The target is a bacterial cupin domain-containing protein.

Target sequence: MIHFFKEALEKLDGDRIYRLTAELKERIGMREQNDLLEIMEYTKEGYSPVIDFGTWRVAILNYCEELEPRNIHKFQKHEETDEIFVLLKGECILYVAEGTDTVGTIYSQSMEKNKLYNVKKSTWHSHTLSRDTMVLIVENRDTDLSNSPEIELTEEQRRFLAAAVVQRTKNDY

Starting nanobody, numbered sequentially along the chain: DVQLQESGGGLVQAGGSLRLSCAASGSIDLSYNLGWWRQAPGKEREFVARIDWRGRTELADSVKGRFTISIDSAENTLALQMNRLKPEDTAVYYCFAQRHWSYWGQGTQVTVSS

The two are predicted to dock like this:
Amino acid sequence: MIHFFKEALEKLDGDRIYRLTAELKERIGMREQNDLLEIMEYTKEGYSPVIDFGTWRVAILNYCEELEPRNIHKFQKHEETDEIFVLLKGECILYVAEGTDTVGTIYSQSMEKNKLYNVKKSTWHSHTLSRDTMVLIVENRDTDLSNSPEIELTEEQRRFLAAAVVQRTKNDY
Amino acid sequence: DVQLQESGGGLVQAGGSLRLSCAASGSIDLSYNLGWWRQAPGKEREFVARIDWRGRTELADSVKGRFTISIDSAENTLALQMNRLKPEDTAVYYCFAQRHWSYWGQGTQVTVSS
Repeated sequence: MIHFFKEALEKLDGDRIYRLTAELKERIGMREQNDLLEIMEYTKEGYSPVIDFGTWRVAILNYCEELEPRNIHKFQKHEETDEIFVLLKGECILYVAEGTDTVGTIYSQSMEKNKLYNVKKSTWHSHTLSRDTMVLIVENRDTDLSNSPEIELTEEQRRFLAAAVVQRTKNDY
Repeated sequence: DVQLQESGGGLVQAGGSLRLSCAASGSIDLSYNLGWWRQAPGKEREFVARIDWRGRTELADSVKGRFTISIDSAENTLALQMNRLKPEDTAVYYCFAQRHWSYWGQGTQVTVSS
């Protein structure tokens, strides 16, 4: 095995030797680094937890068809956690609403990079994502369906969400 | 939309085994968070098992070591293998899928007799 590896390296040009050496260092470093430094990414559609520790979670929310403006028909609230949103790329409109058992007045907020948006515990909220949008989320690790009720929006409320997206687009030009 | 259909429920004696399956009508893959929840009479629906986008599984403490969740890629189904069943495992078992919003199956009854 060692002889085969040495012979393969001797037949590579300088750029290929550099790339091969970098790959080996990455593998060796990744094993050692994974004991000390966990490096994670999530590039598939939708929401997924990525890092859980103790009581907290960091998740990634990417675009999926459910988050198209015209497809938003529900709000959610998390009864046992605040939820922090950070826009990493793309465009996201956050919606928050008053109410406990119903959805009352809805507010829209276009997200900006380099800002933290903390949706408070038990606040009805939703969001729309443009294509190629990635959002980082921080919340309690125990957040799931048992403490996160969903509610259907009325047609009027859905029209409000759609109108906010159109206005955002116009203001950008 | 995703439509989910469970199968494999039934009556079994304590200590026995059942295998639940969940078929999806749409494209379903590991971009969805997939899992099983259950609801016993008079109780809230509770978490049983999930599998994430990396194929990592999580099980409720009450079923660890007895239940296994898996995806059958060839059949495009989510499975729950339930071993060493106890009377307290009696419930309606629901298949669950979420990419952002939640999709639920109709449920399949599992009854464990002593």

Every structure and binding outcome here was computed, and none was measured.

The first variant, E58S in CDR2, was predicted to leave binding about the same, so the starting design remained the reference. Neither glutamate nor serine held a lasting contact with the target. The binder's R50 gained a salt bridge to target D144, without apparent benefit.

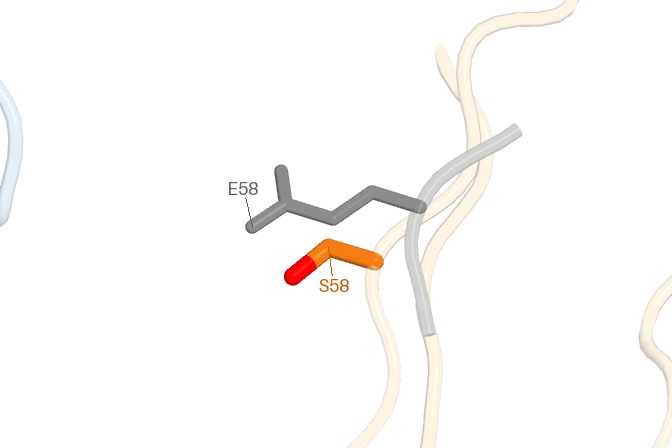
E58S, with no target residue near enough to draw; close-ups show the old side chain in gray, the new in orange and target residues in blue. The close-ups each come from a single predicted structure, whose polar contacts are dashed; only those that persist from model to model count as bonds in the text.

L30I in CDR1 also came out level by the score and was not kept. Leucine had only grazed target K44, and isoleucine made no persistent contact. The binder's neighboring S31 lost its packing against K44 too, suggesting that this edge of the interface contributed little in the starting pose.

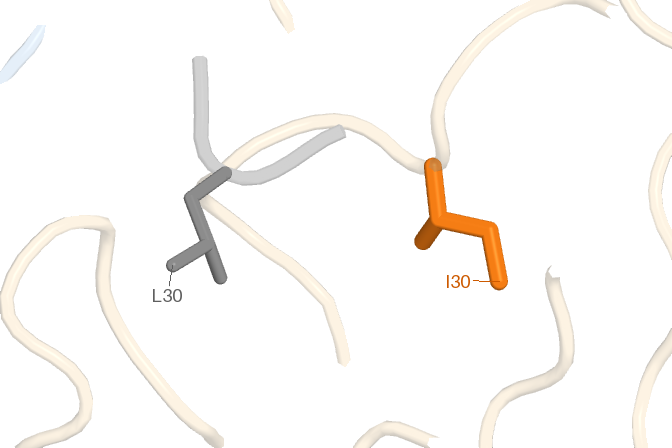
L30I, with the old binder overlaid on the new pose and no target residue close enough to draw.

Pairing R50P in CDR2 with F96W in CDR3 was expected to reduce affinity, and both were dropped. R50 had no stable contact in the reference, while F96 rested against target L145. The variant could not be placed reliably on the target. Proline might have distorted the backbone, or tryptophan might have crowded L145, but the two effects could not be separated.

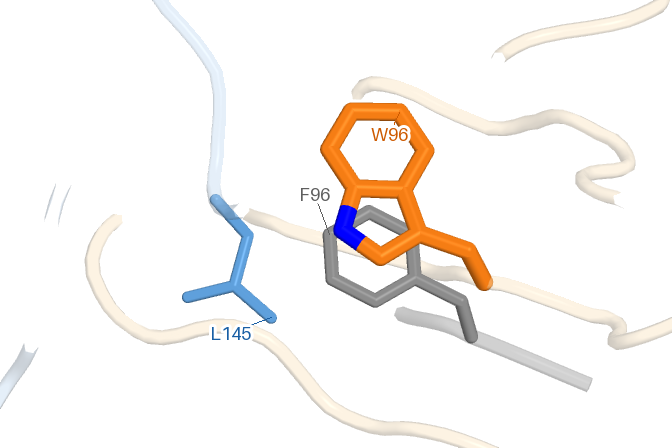
F96W beside target L145.

F96Y and H100I, both in CDR3, were together predicted to boost binding, and this variant became the reference. Tyrosine kept the packing against target L145. H100 had lain against target L67 and H127, with a backbone hydrogen bond to E66, whereas isoleucine packed against G46, C64, E66 and L67. The binder's R99 gained a salt bridge to target E66, while its W101 and Y103 each lost a contact with that residue. A branched hydrophobic side chain plausibly suited the patch around L67, though neither change was tested alone.

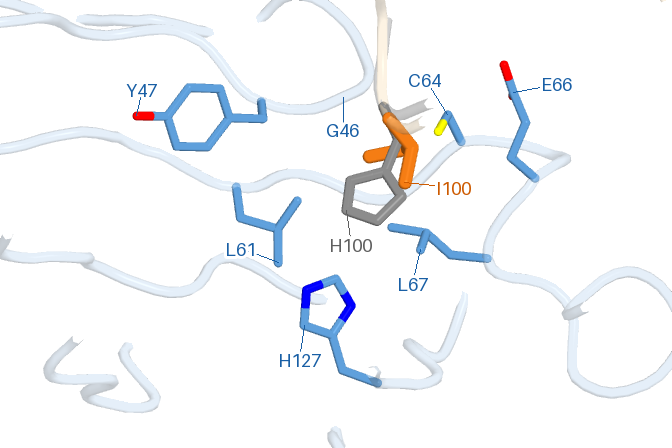
H100I among target G46, Y47, L61, C64, E66, L67 and H127.

The variant carrying R56E in CDR2 and Q98E in CDR3 was inferior by the score and was set aside. Position 56 made no sustained contact with either side chain, and glutamate at 98 lost the glutamine's packing against target L145. That loss may have mattered, as may the added negative charge near an acidic surface, but neither change could be singled out.

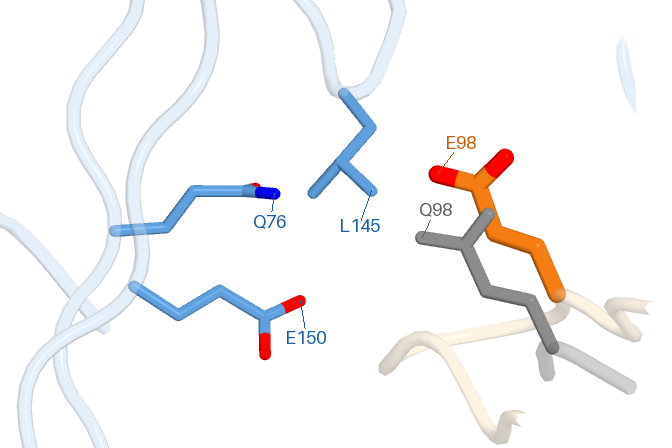
Q98E with target Q76, L145 and E150.

Y96R in CDR3 was predicted to diminish binding, so tyrosine stayed. Its ring had packed against target L145, and with arginine the model found no dependable pose. A flexible, charged side chain was probably a poor partner for that leucine, even with acidic target residues nearby.

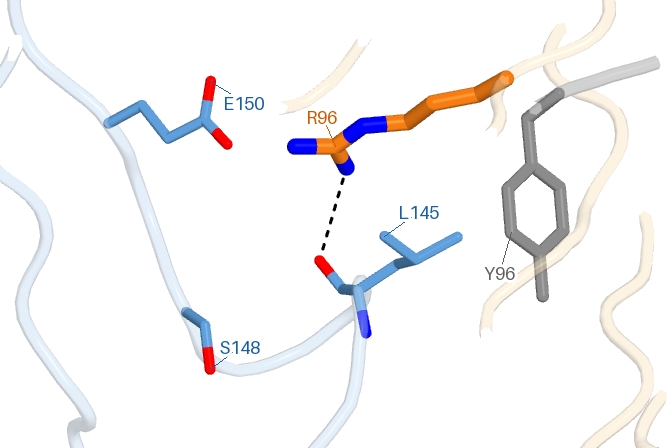
Y96R near target L145, S148 and E150.

With D29F in CDR1, expected affinity hardly moved and the reference stood. Neither residue settled against the target, so the new ring had no evident surface to bury. Elsewhere, the binder's W53 lost its packing against target M40 at no apparent cost.

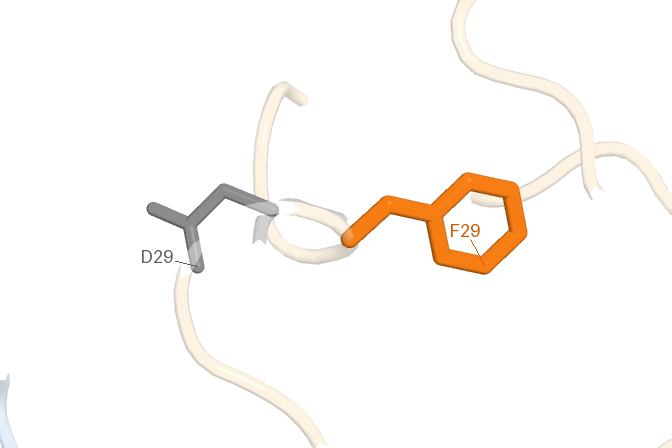
D29F, with no target residue within drawing range.

N33I in CDR1 combined with I100W in CDR3 roughly tied with the reference and was not carried forward. N33 had only brushed target Y47, S48 and P49, while isoleucine packed against P49. Tryptophan at 100 kept target E66 and L67 but exchanged G46 and C64 for Y47, L61 and H127. On the binder, S31 gained a backbone hydrogen bond to target Y42, Y96 lost L145, and R99 traded packing against E45 and G46 for E66. Gains and losses may have cancelled.

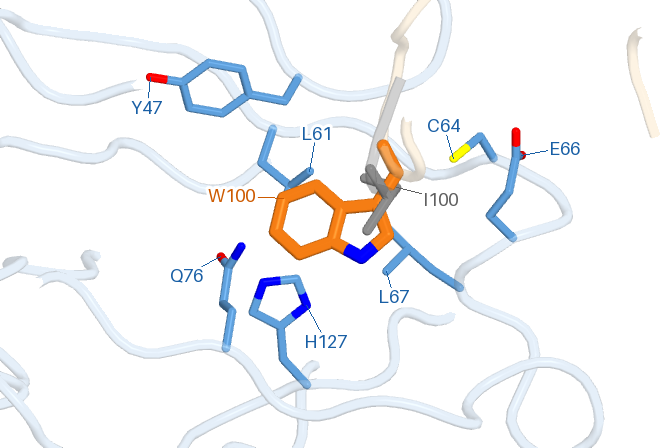
I100W among target Y47, L61, C64, E66, L67, Q76 and H127.

Q98I in CDR3 made no real difference to predicted binding, and glutamine was retained. Both side chains lay against target L145, although the binder's S102 lost its own contact with that leucine. Extra hydrophobicity at 98 did not seem to be enough to help.

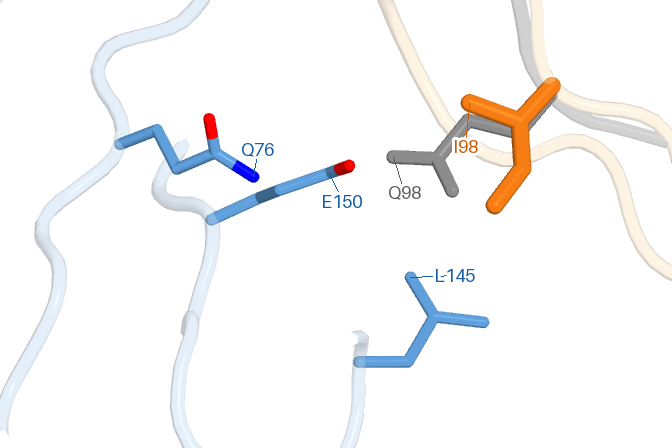
Q98I with target Q76, L145 and E150.

W101Y in CDR3 was neither superior nor inferior by the score, leaving the reference in place. Tryptophan had packed against target E66, K74, F75 and E150. Tyrosine packed against E66, H73 and K74 and hydrogen-bonded to the backbone of N71 and H73. The binder's I100 and Y103 gained contacts with target E66, though I100 lost G46. The new polar contacts may have compensated for the smaller ring.

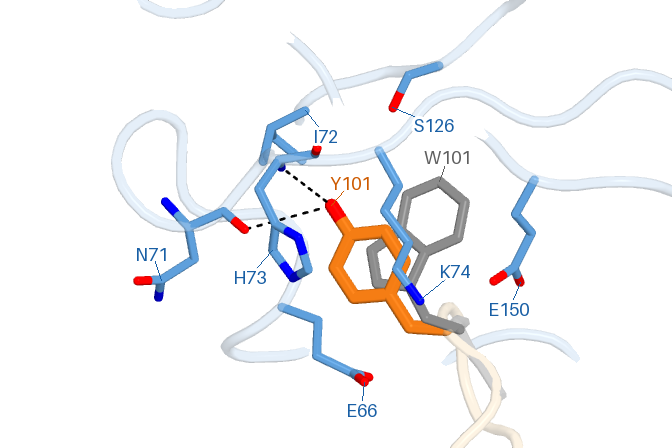
W101Y with target E66, N71, H73, K74 and E150.

R99E in CDR3 was expected to enhance affinity greatly, and it became the reference. Arginine had formed salt bridges with target E45 and E66, packed against E45, G46 and C64, and made a backbone-to-backbone hydrogen bond with Y47. Glutamate lost all of these and sat near the like charge of E66, so its own contacts did not explain the result.

The pose shifted, however. The binder's D1 gained a backbone hydrogen bond to target E66, its L30 packed against E45, and its Y32 against Y47. Binder W53 gave up target M40, Y42 and S48. One reading is that arginine had held the nanobody in a less favorable orientation despite its attractive local contacts.

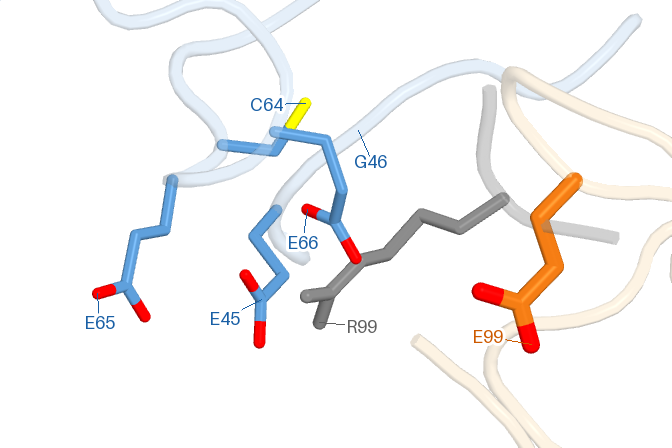
R99E near target E45, G46, C64, E65 and E66.

Y103W in CDR3 was predicted to diminish binding and was discarded. Tyrosine had made only a glancing contact with target E66, and tryptophan made no consistent one. So small a loss did not clearly account for the outcome.

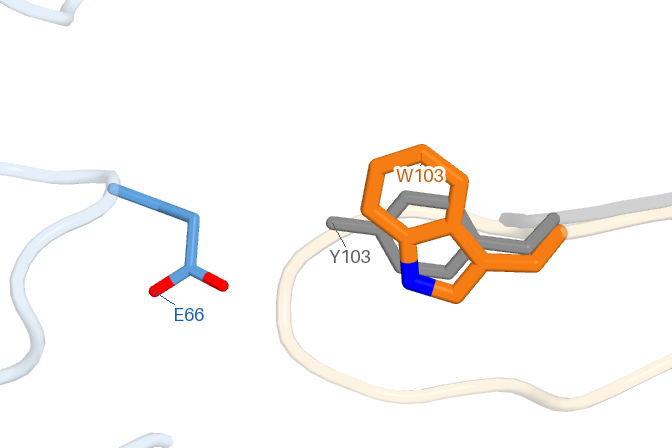
Y103W beside target E66.

W53K in CDR2 was far inferior by the score, so tryptophan stayed. In the shifted pose it had packed against target P49 and D52 and hydrogen-bonded to the backbone of P49. Lysine instead made a hydrogen bond to the backbone of target Y47, and the binder's Y103 gained one to E66. These apparently could not replace a broad ring lying against proline.

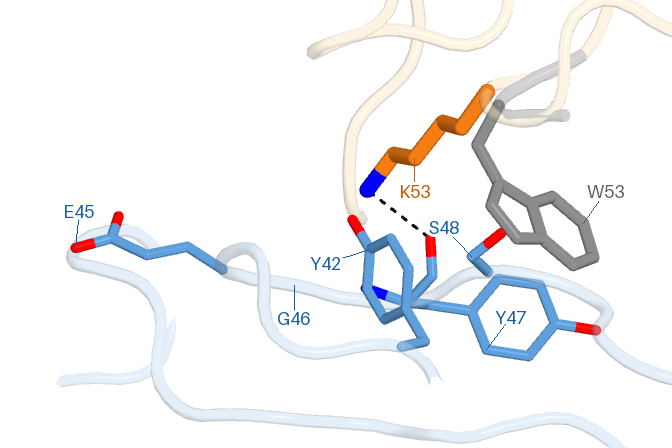
W53K, with the old binder overlaid on the new pose, near target Y42, E45, G46, Y47 and S48.

Together, Y32K in CDR1 and R50K in CDR2 were expected to reduce affinity, and neither was kept. Y32 had covered target Y47, S48 and P49, whereas lysine turned to Y42 and hydrogen-bonded to the backbone of Y47. Lysine at 50 preserved the arginine's salt bridge to target D144. The binder's Q98 and I100 gained contacts, but its D1 lost target E66 and its L30 lost K44 and E45. Removing the aromatic ring looked the likelier cause, though it was not isolated.

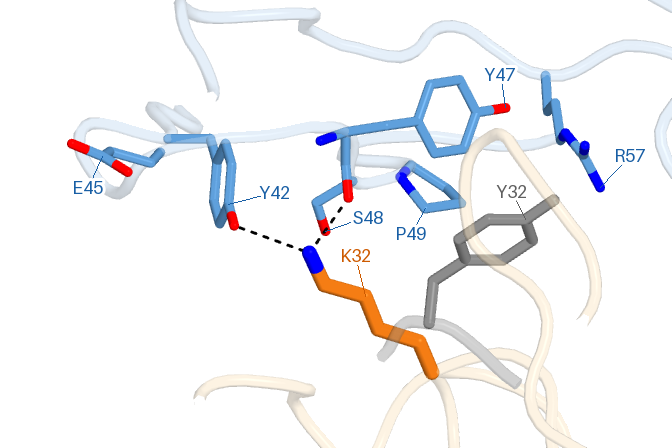
Y32K with target Y42, E45, Y47, S48, P49 and R57.

Q98E in CDR3, this time alone, was predicted to boost binding and became the reference. Glutamate kept the glutamine's packing against target D144 and L145 and added a hydrogen bond to the backbone of L145, while the binder's S102 gained packing against that leucine. These contacts seemed to outweigh the nearby like charge of D144. The earlier variant containing Q98E had also carried R56E and preceded the pose shift, and either difference could explain the contrast.

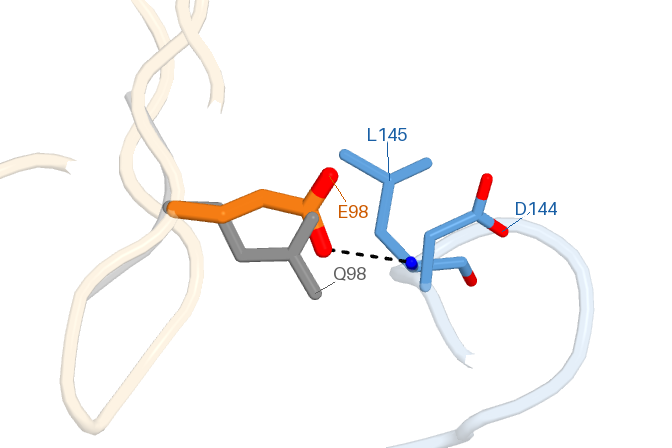
Q98E with target D144 and L145.

W53H in CDR2 proved inferior by the score and was dropped. Histidine packed against target P49 and hydrogen-bonded to its backbone, but lost the tryptophan's contact with D52. Taken with the lysine result, this suggested that the site favored a large aromatic surface, which a smaller ring only partly supplied.

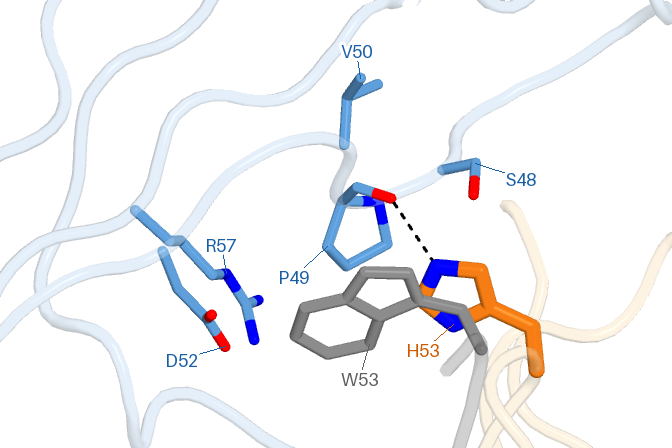
W53H with target S48, P49, V50, D52 and R57.

Binding was predicted to diminish with R56G in CDR2, so arginine was retained. Although close to the like charge of target R141, it had formed a salt bridge with D52, and glycine made no lasting contact. The pose shifted, and the binder's W53 gained target V50, but its R54 also lost a salt bridge to D52 and its S102 left L145. In this reference, R56 probably helped anchor CDR2.

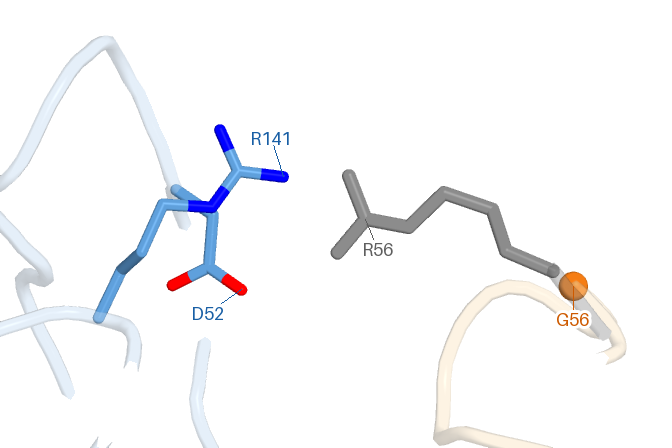
R56G near target D52 and R141.

R54E in CDR2 with Y96T in CDR3 was expected to reduce affinity, and the reference was unchanged. R54 had formed salt bridges with target E38 and D52, whereas glutamate placed a like charge near D52. Threonine at 96 still packed against target L145. The binder's W53 gained contacts with target V50, I51 and D52, but its R56 lost the D52 salt bridge. The charge reversal was the more obvious suspect, although the smaller residue at 96 may have contributed.

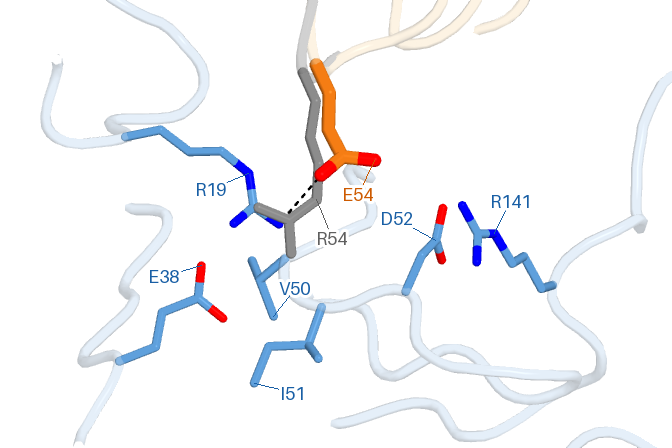
R54E with target R19, E38, V50, I51, D52 and R141.

The best design overall carried F96Y, Q98E, R99E and H100I, all in CDR3. It was far superior to the start by the score, and its interface was predicted with confidence.

Final sequence: DVQLQESGGGLVQAGGSLRLSCAASGSIDLSYNLGWWRQAPGKEREFVARIDWRGRTELADSVKGRFTISIDSAENTLALQMNRLKPEDTAVYYCYAEEIWSYWGQGTQVTVSS

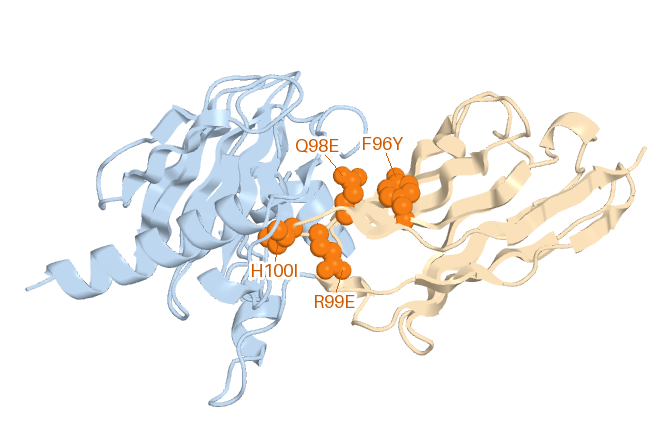
The whole final complex, with the target in pale blue, the binder in pale orange and the side chains that differ from the start as orange spheres.

For this target, the predictions favored aromatic cover over Y47 and P49, supplied by the binder's Y32 and especially W53. They also favored positive charge facing the acidic residues, with binder R54 and R56 at target D52, R54 also at E38, and R50 at D144. Target L145 was surrounded by the binder's framework W37 and W104 and by Y96, E98 and S102, with an aromatic suiting 96 and a glutamate hydrogen-bonding to the target backbone suiting 98. Binder position 100 accommodated a hydrophobic side chain against target L67, and 101 accepted either tryptophan or tyrosine against K74.

The predictions argued against lysine or histidine at binder position 53, arginine at 96, tryptophan at 103, and stripping the CDR2 arginines from around target D52. Changes at 29 and 58, which faced no target surface, brought nothing. Charge matching alone was an unreliable guide, since glutamate at 99 was strongly favored over a salt-bridging arginine, probably because of how the whole nanobody then sat on the target.